Scientist: The target is a HicB-like antitoxin of toxin-antitoxin system domain-containing protein from Eubacteriales, possibly just one domain of it.

Target sequence: MKFFYPVIVTKKEEGYYAEFPDLEMCTAKGETLDDVLENAREVAYTWIDTELQEDDPQLPASSDKADLQAEAGPDQDVREILITYRMMDGWEE

Starting minibinder: SNNLNREISLEKALEILQKIFDEIADYIVKELKEPKERKEFRAGLAEGAPIMMALVEETFGDDLTKNEILQLDVFVSTQAIFILRILKKLN

Backbone model:
Amino acid sequence: MKFFYPVIVTKKEEGYYAEFPDLEMCTAKGETLDDVLENAREVAYTWIDTELQEDDPQLPASSDKADLQAEAGPDQDVREILITYRMMDGWEE
Amino acid sequence: SNNLNREISLEKALEILQKIFDEIADYIVKELKEPKERKEFRAGLAEGAPIMMALVEETFGDDLTKNEILQLDVFVSTQAIFILRILKKLN
């Protein structure tokens, strides 16, 4: 399955910070933009995986990237993150 | 001066952090008996996780590389998600 969620990336003196507005407590840090986007995808994968293991999974709707970018500050950039969730039917063990 | 072979490896830091988060999870299950208490704890996670990340960076910054510290930050983020799941299941 494929999921798309926007992430708000904030450039800071010490590196980059990422926060998913639609995924509660789903945040990441990275030294470079590429690092923080990789880490954000990893944390979002965990968020989705743990939600899908619930008895009644409730995946939130994705916010619109353009709407978020319009509200973003000068140090912020909004990126769409693709999470490819691996289903049991496509793997062994 | 540089302490390249100091007392804390990435593996040891992860072990320490895992123990801390296991104790937090145990506390939530055993001590937060009222739904109101659990909701208050959940509301505090947004402030607590960044504080934990800053403490990790201060505590381990001299012993670990920047990339290793970032791996600890990912670990803190994932553990905060697990804590959130526990709180939601108990309510």

Colleague: All structures and outcomes here are computed predictions, and none is confirmed by experiment.

Scientist: The first change is L70Q, in the binder's helix 3, where the leucine only grazes target K29, G30, E31 and N39. How does it fare?

Colleague: It is predicted to be beneficial and becomes the template, the best design so far, on which further changes are made. Q70 rests against target G30 and hydrogen bonds to the backbone of E31. An amide probably suits this polar spot because it offers a bond that leucine cannot.

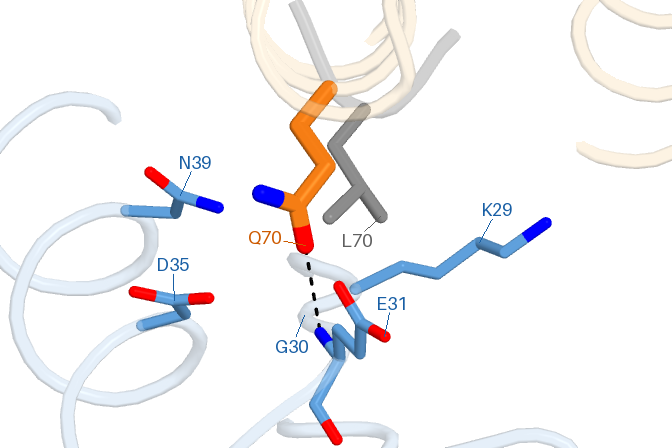
L70Q beside target K29, G30, E31, D35 and N39, with the old side chain gray, the new one orange and target residues blue. The close-ups each come from a single predicted structure, whose polar contacts are dashed; the text goes by what most predictions agree on, which may be fewer bonds.

Scientist: Farther along helix 3, I81 lies against target W47. What does I81L do?

Colleague: That mutant is far inferior by the score, so isoleucine stays. L81 touches target M25 as well as W47, but binder F82 loses contact with target T46. Since the two side chains are equal in size, the site seems sensitive to shape.

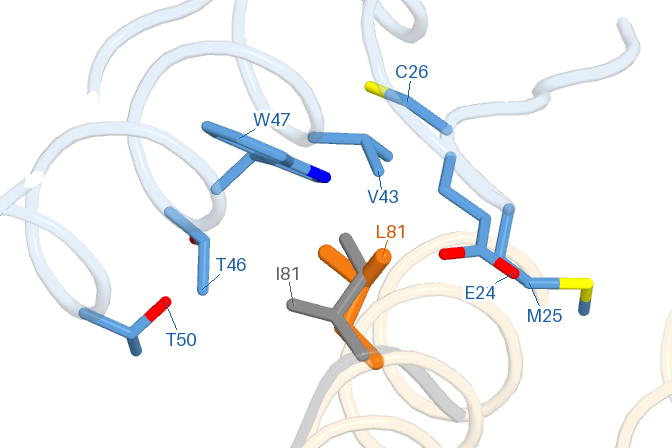
I81L among target M25, V43, T46, W47 and T50.

Scientist: What about Q70E with R85I? Q70 meets target G30 and the E31 backbone. R85, also in helix 3, hydrogen bonds to target T50 and the W47 backbone and forms a salt bridge with E51.

Colleague: The pair is predicted to be highly damaging and is dropped. E70 keeps the glutamine's contacts but brings negative charge near target E31 and D35. I85 merely touches target T50, with the arginine's polar bonds gone. Either repulsion or those lost bonds could account for the result.

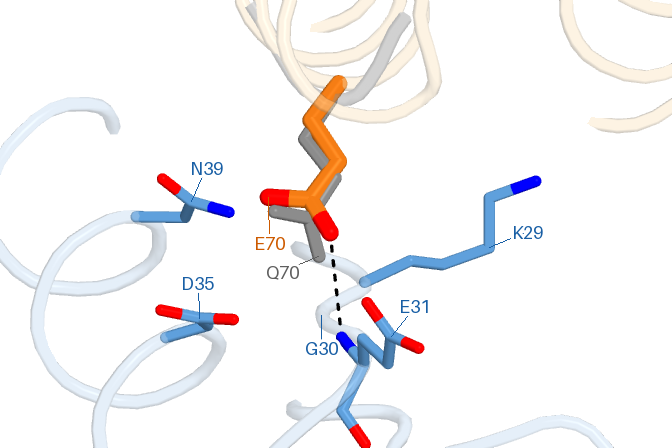
Q70E beside target G30, E31, D35 and N39.

Scientist: Suppose binder I81, against target W47, is shortened by I81V.

Colleague: That is predicted to be deleterious, and the template stands. Valine still reaches target W47 and branches like isoleucine, but with one carbon fewer it probably fills the space less well.

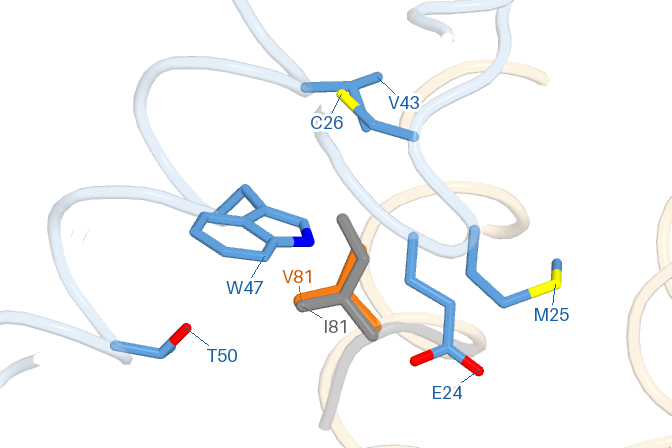
I81V among target M25, V43, W47 and T50.

Scientist: E37, in the binder's helix 2, has no lasting contact with the target. How does E37T come out?

Colleague: Inferior by the score, so it is left behind. T37 has no stable partner on the target either. Binder F82 loses its contact with target T46, but nothing at the changed position explains the decline.

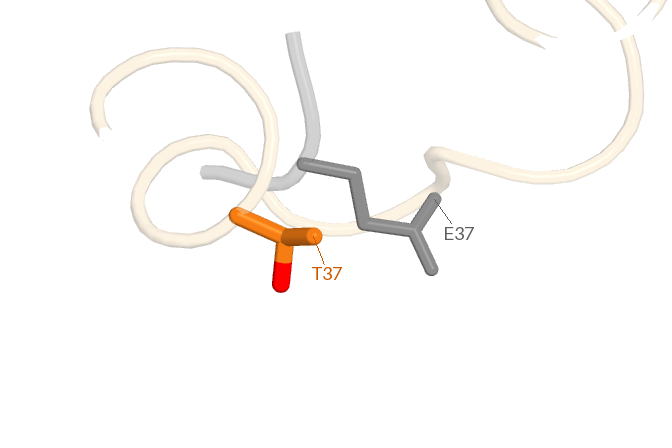
E37T, with no target residue near enough to draw.

Scientist: On the same helix, E57 forms a salt bridge with target K29. What happens with E57Q?

Colleague: It is predicted to be neutral, and the template keeps E57. The glutamine makes no consistent contact with the target, which suggests that this salt bridge contributes little.

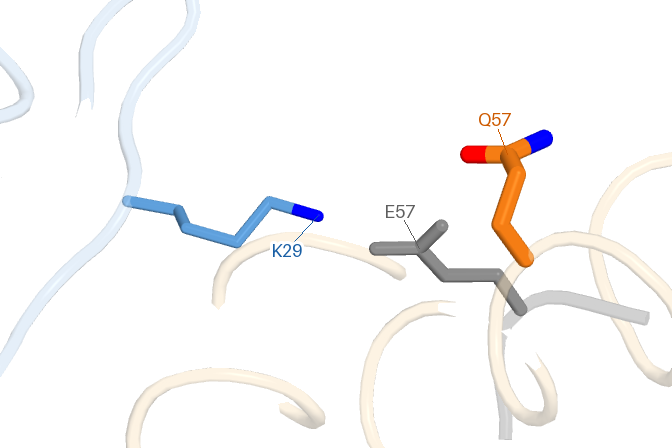
E57Q beside target K29.

Scientist: Take K66R and L84Y together, both in helix 3. K66 pairs with the charge of target E31, while L84 leans on target E24 and M25.

Colleague: The score rates this mutant inferior, and neither change is kept. R66 forms salt bridges with target E31 and D35, and Y84 adds a hydrogen bond to target E24. However, binder Q70 loses its bond to the target backbone, and binder V74 parts from target E42. The larger side chains may gain their bonds at the expense of the fit elsewhere.

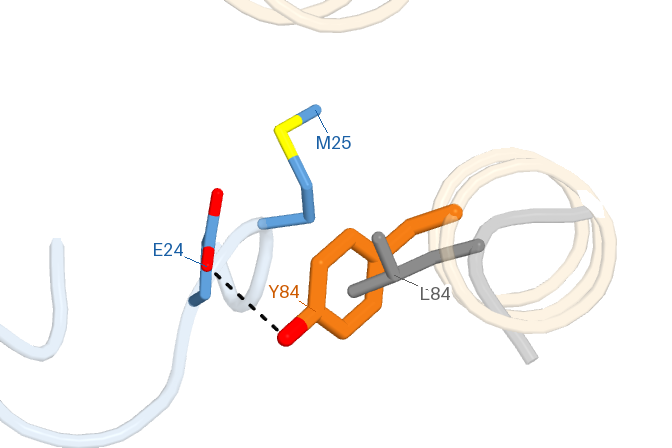
L84Y beside target E24 and M25.

Scientist: M53, in helix 2, lightly brushes target T27 and K29. What is the prediction for M53W?

Colleague: It is predicted to be strongly advantageous, making this the new template. W53 lies across target Y17, T27, A28 and K29, and its broad ring probably covers these strand residues better than methionine does. Binder Q70 shifts its hydrogen bond from target E31 to N39, and binder E57 loses its salt bridge.

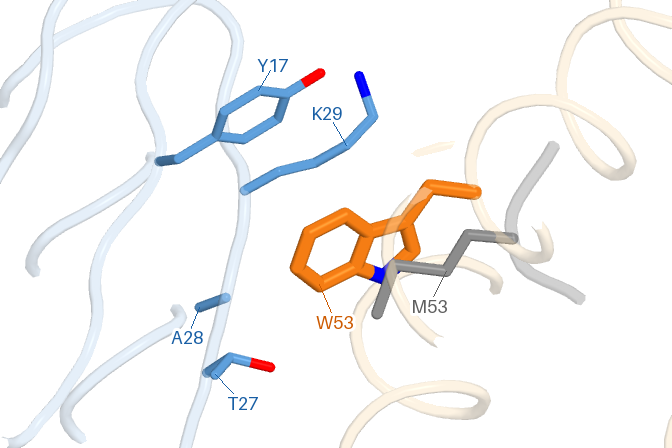
M53W beside target Y17, T27, A28 and K29.

Scientist: A turn away, binder A49 just skims target M25 and T27. Does A49L matter?

Colleague: It is predicted to be tolerated, without clear gain, so alanine remains. Binder L49 and A46 both settle against target M25, and binder E57 regains its bridge to target K29. Added contacts do not always improve a design.

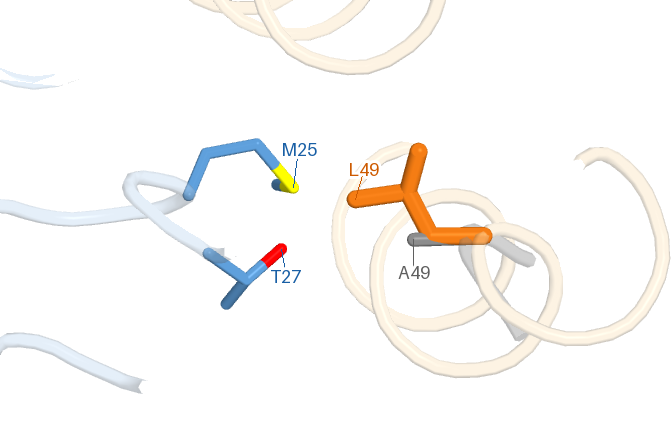
A49L beside target M25 and T27.

Scientist: And I81R, replacing the isoleucine that sits against target W47?

Colleague: It is far inferior by the score and is discarded. The arginine cannot be placed reliably, so there are no new contacts to describe. A long, charged side chain plausibly fits poorly in this largely nonpolar spot.

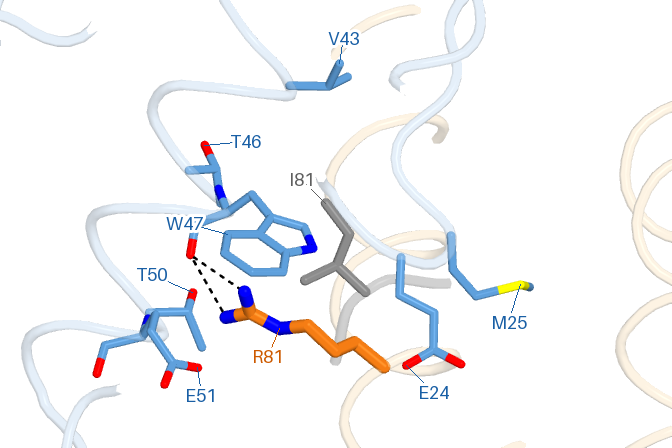
I81R among target M25, V43, W47, T50 and E51.

Scientist: Next is W53Y with T78K. The tryptophan covers target Y17, T27, A28 and K29, and T78, in helix 3, touches target T46.

Colleague: This mutant is superior by the score, and both changes enter the template. Y53 still lies on target Y17, A28 and K29, and hydrogen bonds to the T27 side chain and the backbone of T27 and A28. K78 keeps target T46 and adds a salt bridge to E42. Elsewhere, binder Q70 returns from target N39 to the E31 backbone, and binder K89 loses a bridge to target E54. Both new residues look complementary to their surroundings, but their contributions cannot be separated.

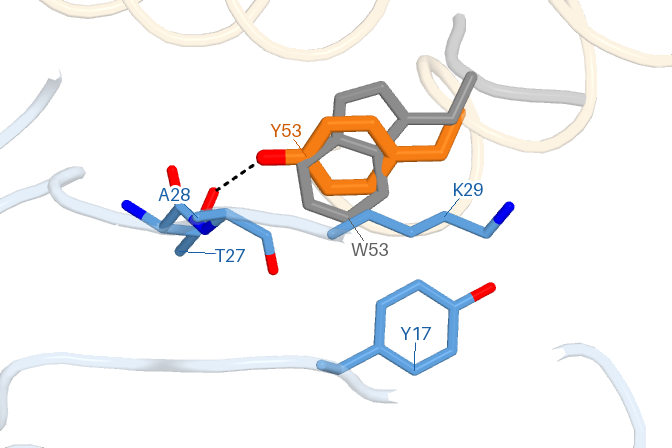
W53Y beside target Y17, T27, A28 and K29.

Scientist: What of Y53N plus Q70N? Y53 has those strand contacts, and Q70 now touches target G30 and hydrogen bonds to D35 and the E31 backbone.

Colleague: Together they are predicted to be severely deleterious, leaving the template as it is. N53 touches only target K29, and N70 has just a hydrogen bond to target N39. Both side chains may be too short to reach the former partners.

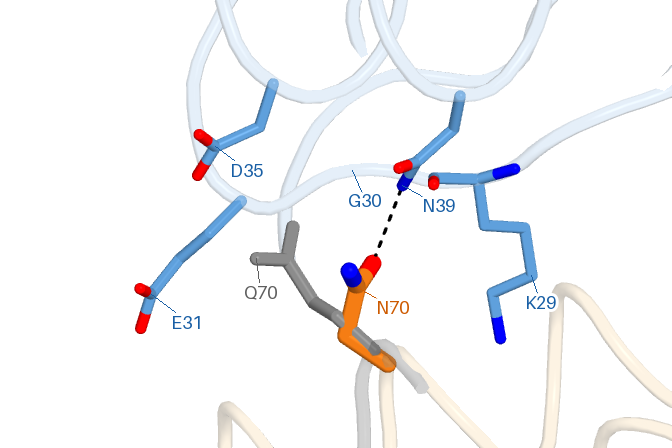
Q70N beside target G30, E31, D35 and N39.

Scientist: Now combine A49L with Y53R. The alanine scarcely reaches target M25 and T27, while the tyrosine spans target Y17 and T27 through K29.

Colleague: By the score the combination is inferior, and it is not carried forward. L49 meets target M25. R53 hydrogen bonds to target T27 and touches K29, but lacks the contacts with Y17 and A28. Because A49L alone is neutral on an earlier template, losing the ring is the likelier cause.

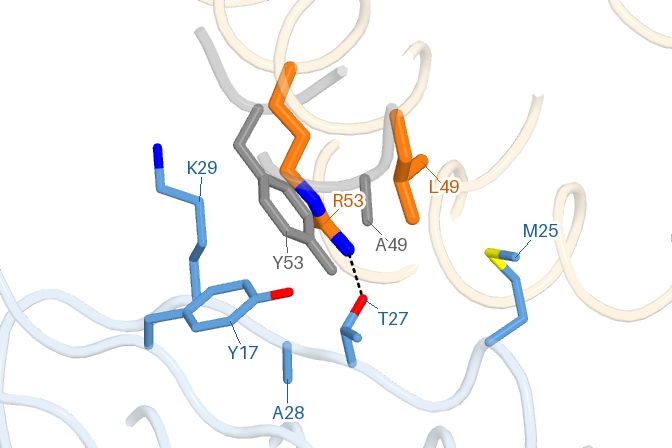
Y53R and A49L beside target Y17, M25, T27, A28 and K29.

Scientist: Y53M alone puts the starting residue back in place of the tyrosine on the target's strands. How does that compare?

Colleague: It is predicted to be damaging, so tyrosine stays. M53 contacts only target K29, and renewed salt bridges from binder E57 and K89 to target K29 and E54 do not compensate. This points to the value of an aromatic ring here, though it does not rank tyrosine against tryptophan.

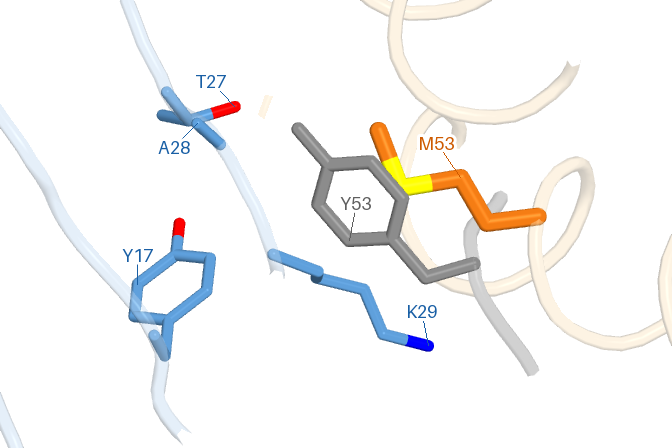
Y53M beside target Y17, T27, A28 and K29.

Scientist: How about I81T, at the binder's contact with target W47?

Colleague: The mutant is much inferior by the score and is set aside. T81 still touches target W47, but binder Y53, Q70 and R85 lose hydrogen bonds to target A28, D35 and T50, respectively. A smaller, more polar residue here may unsettle the way the whole binder sits.

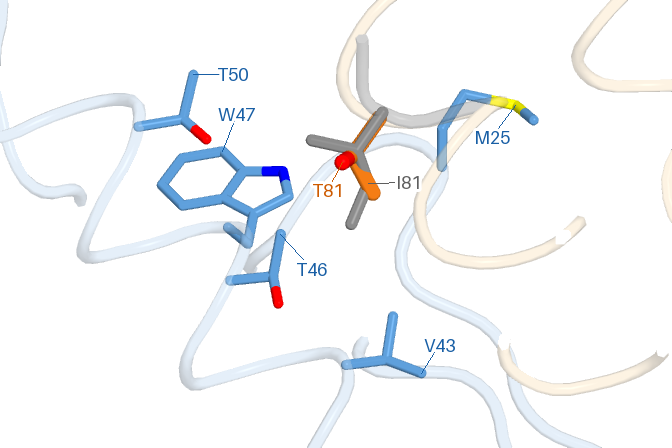
I81T among target M25, V43, T46, W47 and T50.

Scientist: E7 lies in a binder loop and has no regular contact with the target. What does E7K do?

Colleague: The change is predicted to be neutral and is not adopted. K7 does not engage the target either, so the charge reversal is probably too remote to matter.

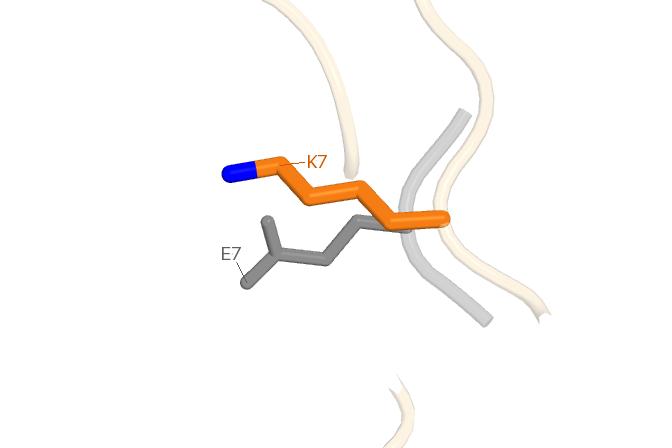
E7K, with no target residue near enough to draw.

Scientist: Consider Y53N with L84N. The tyrosine lies on and bonds to the target's strands, and the leucine rests on target E24 and M25.

Colleague: That pair is predicted to be very damaging, and the template is unchanged. N53 retains only target K29, while N84 touches target M25 and hydrogen bonds to E24. Binder Q70 also trades target E31 for N39. Losing the ring probably explains part of the decline, but the share of L84N is unknown.

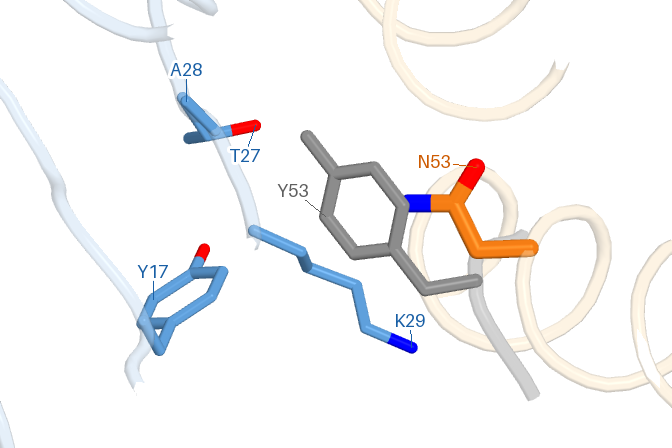
Y53N beside target Y17, T27, A28 and K29.

Scientist: With Y53 and K78 in the template, I81 still lies against target W47. How does I81R fare in this setting?

Colleague: It is again predicted to be strongly deleterious, and isoleucine is retained. Once more there is no trustworthy placement for the arginine, consistent with a site that accommodates its length and charge poorly.

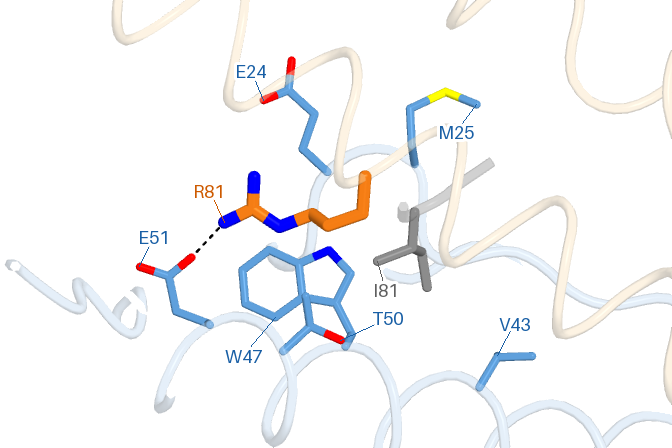
I81R among target E24, M25, V43, W47, T50 and E51.

Scientist: Which design is best overall?

Colleague: The one carrying L70Q, M53Y and T78K relative to the start. It is far superior to the starting design by the score, and its interface is predicted with confidence.

Final sequence: SNNLNREISLEKALEILQKIFDEIADYIVKELKEPKERKEFRAGLAEGAPIMYALVEETFGDDLTKNEIQQLDVFVSKQAIFILRILKKLN

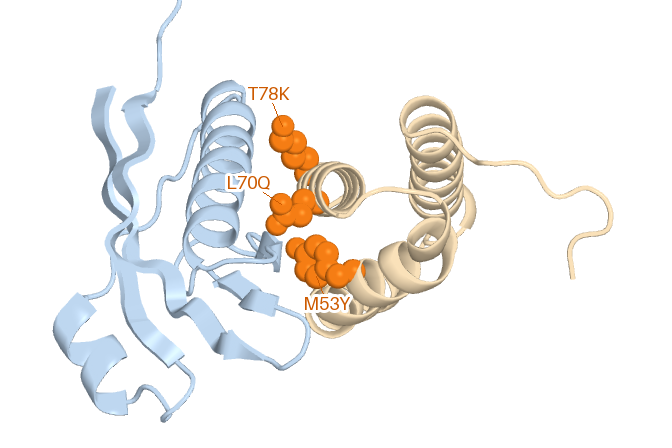
The whole final complex, with the target pale blue, the binder pale orange and the side chains that differ from the start as orange spheres.

Scientist: So what does this target want from a binder?

Colleague: The predictions favor an interface carried by helix 3 and supported by helix 2. At binder position 81 they favor isoleucine against target W47, over leucine, valine, threonine or arginine. At 53 they favor an aromatic ring across target Y17 and T27 through K29. At 70 they favor glutamine, which is uncharged and can hydrogen bond near target E31 and D35.

Around these, the favored design meets the target's acidic residues with positive ones: binder R42, K66 and K78 pair with target E24, E31 and E42, and binder R85 and K88 with target E51. Binder L45, V74, F82 and L84 supply nonpolar contact, S77 bonds to the target's T27 backbone, and binder D73 pairs with target K29. None of these is varied alone, so their individual importance is less certain.

The predictions argue against replacing I81 or giving up the ring at 53. On the weaker evidence of paired changes, they also disfavor an acidic or shorter residue at 70, tyrosine or asparagine at 84, and the loss of R85. An extra salt bridge at the edge does not appear to make up for a poorer fit at the central positions.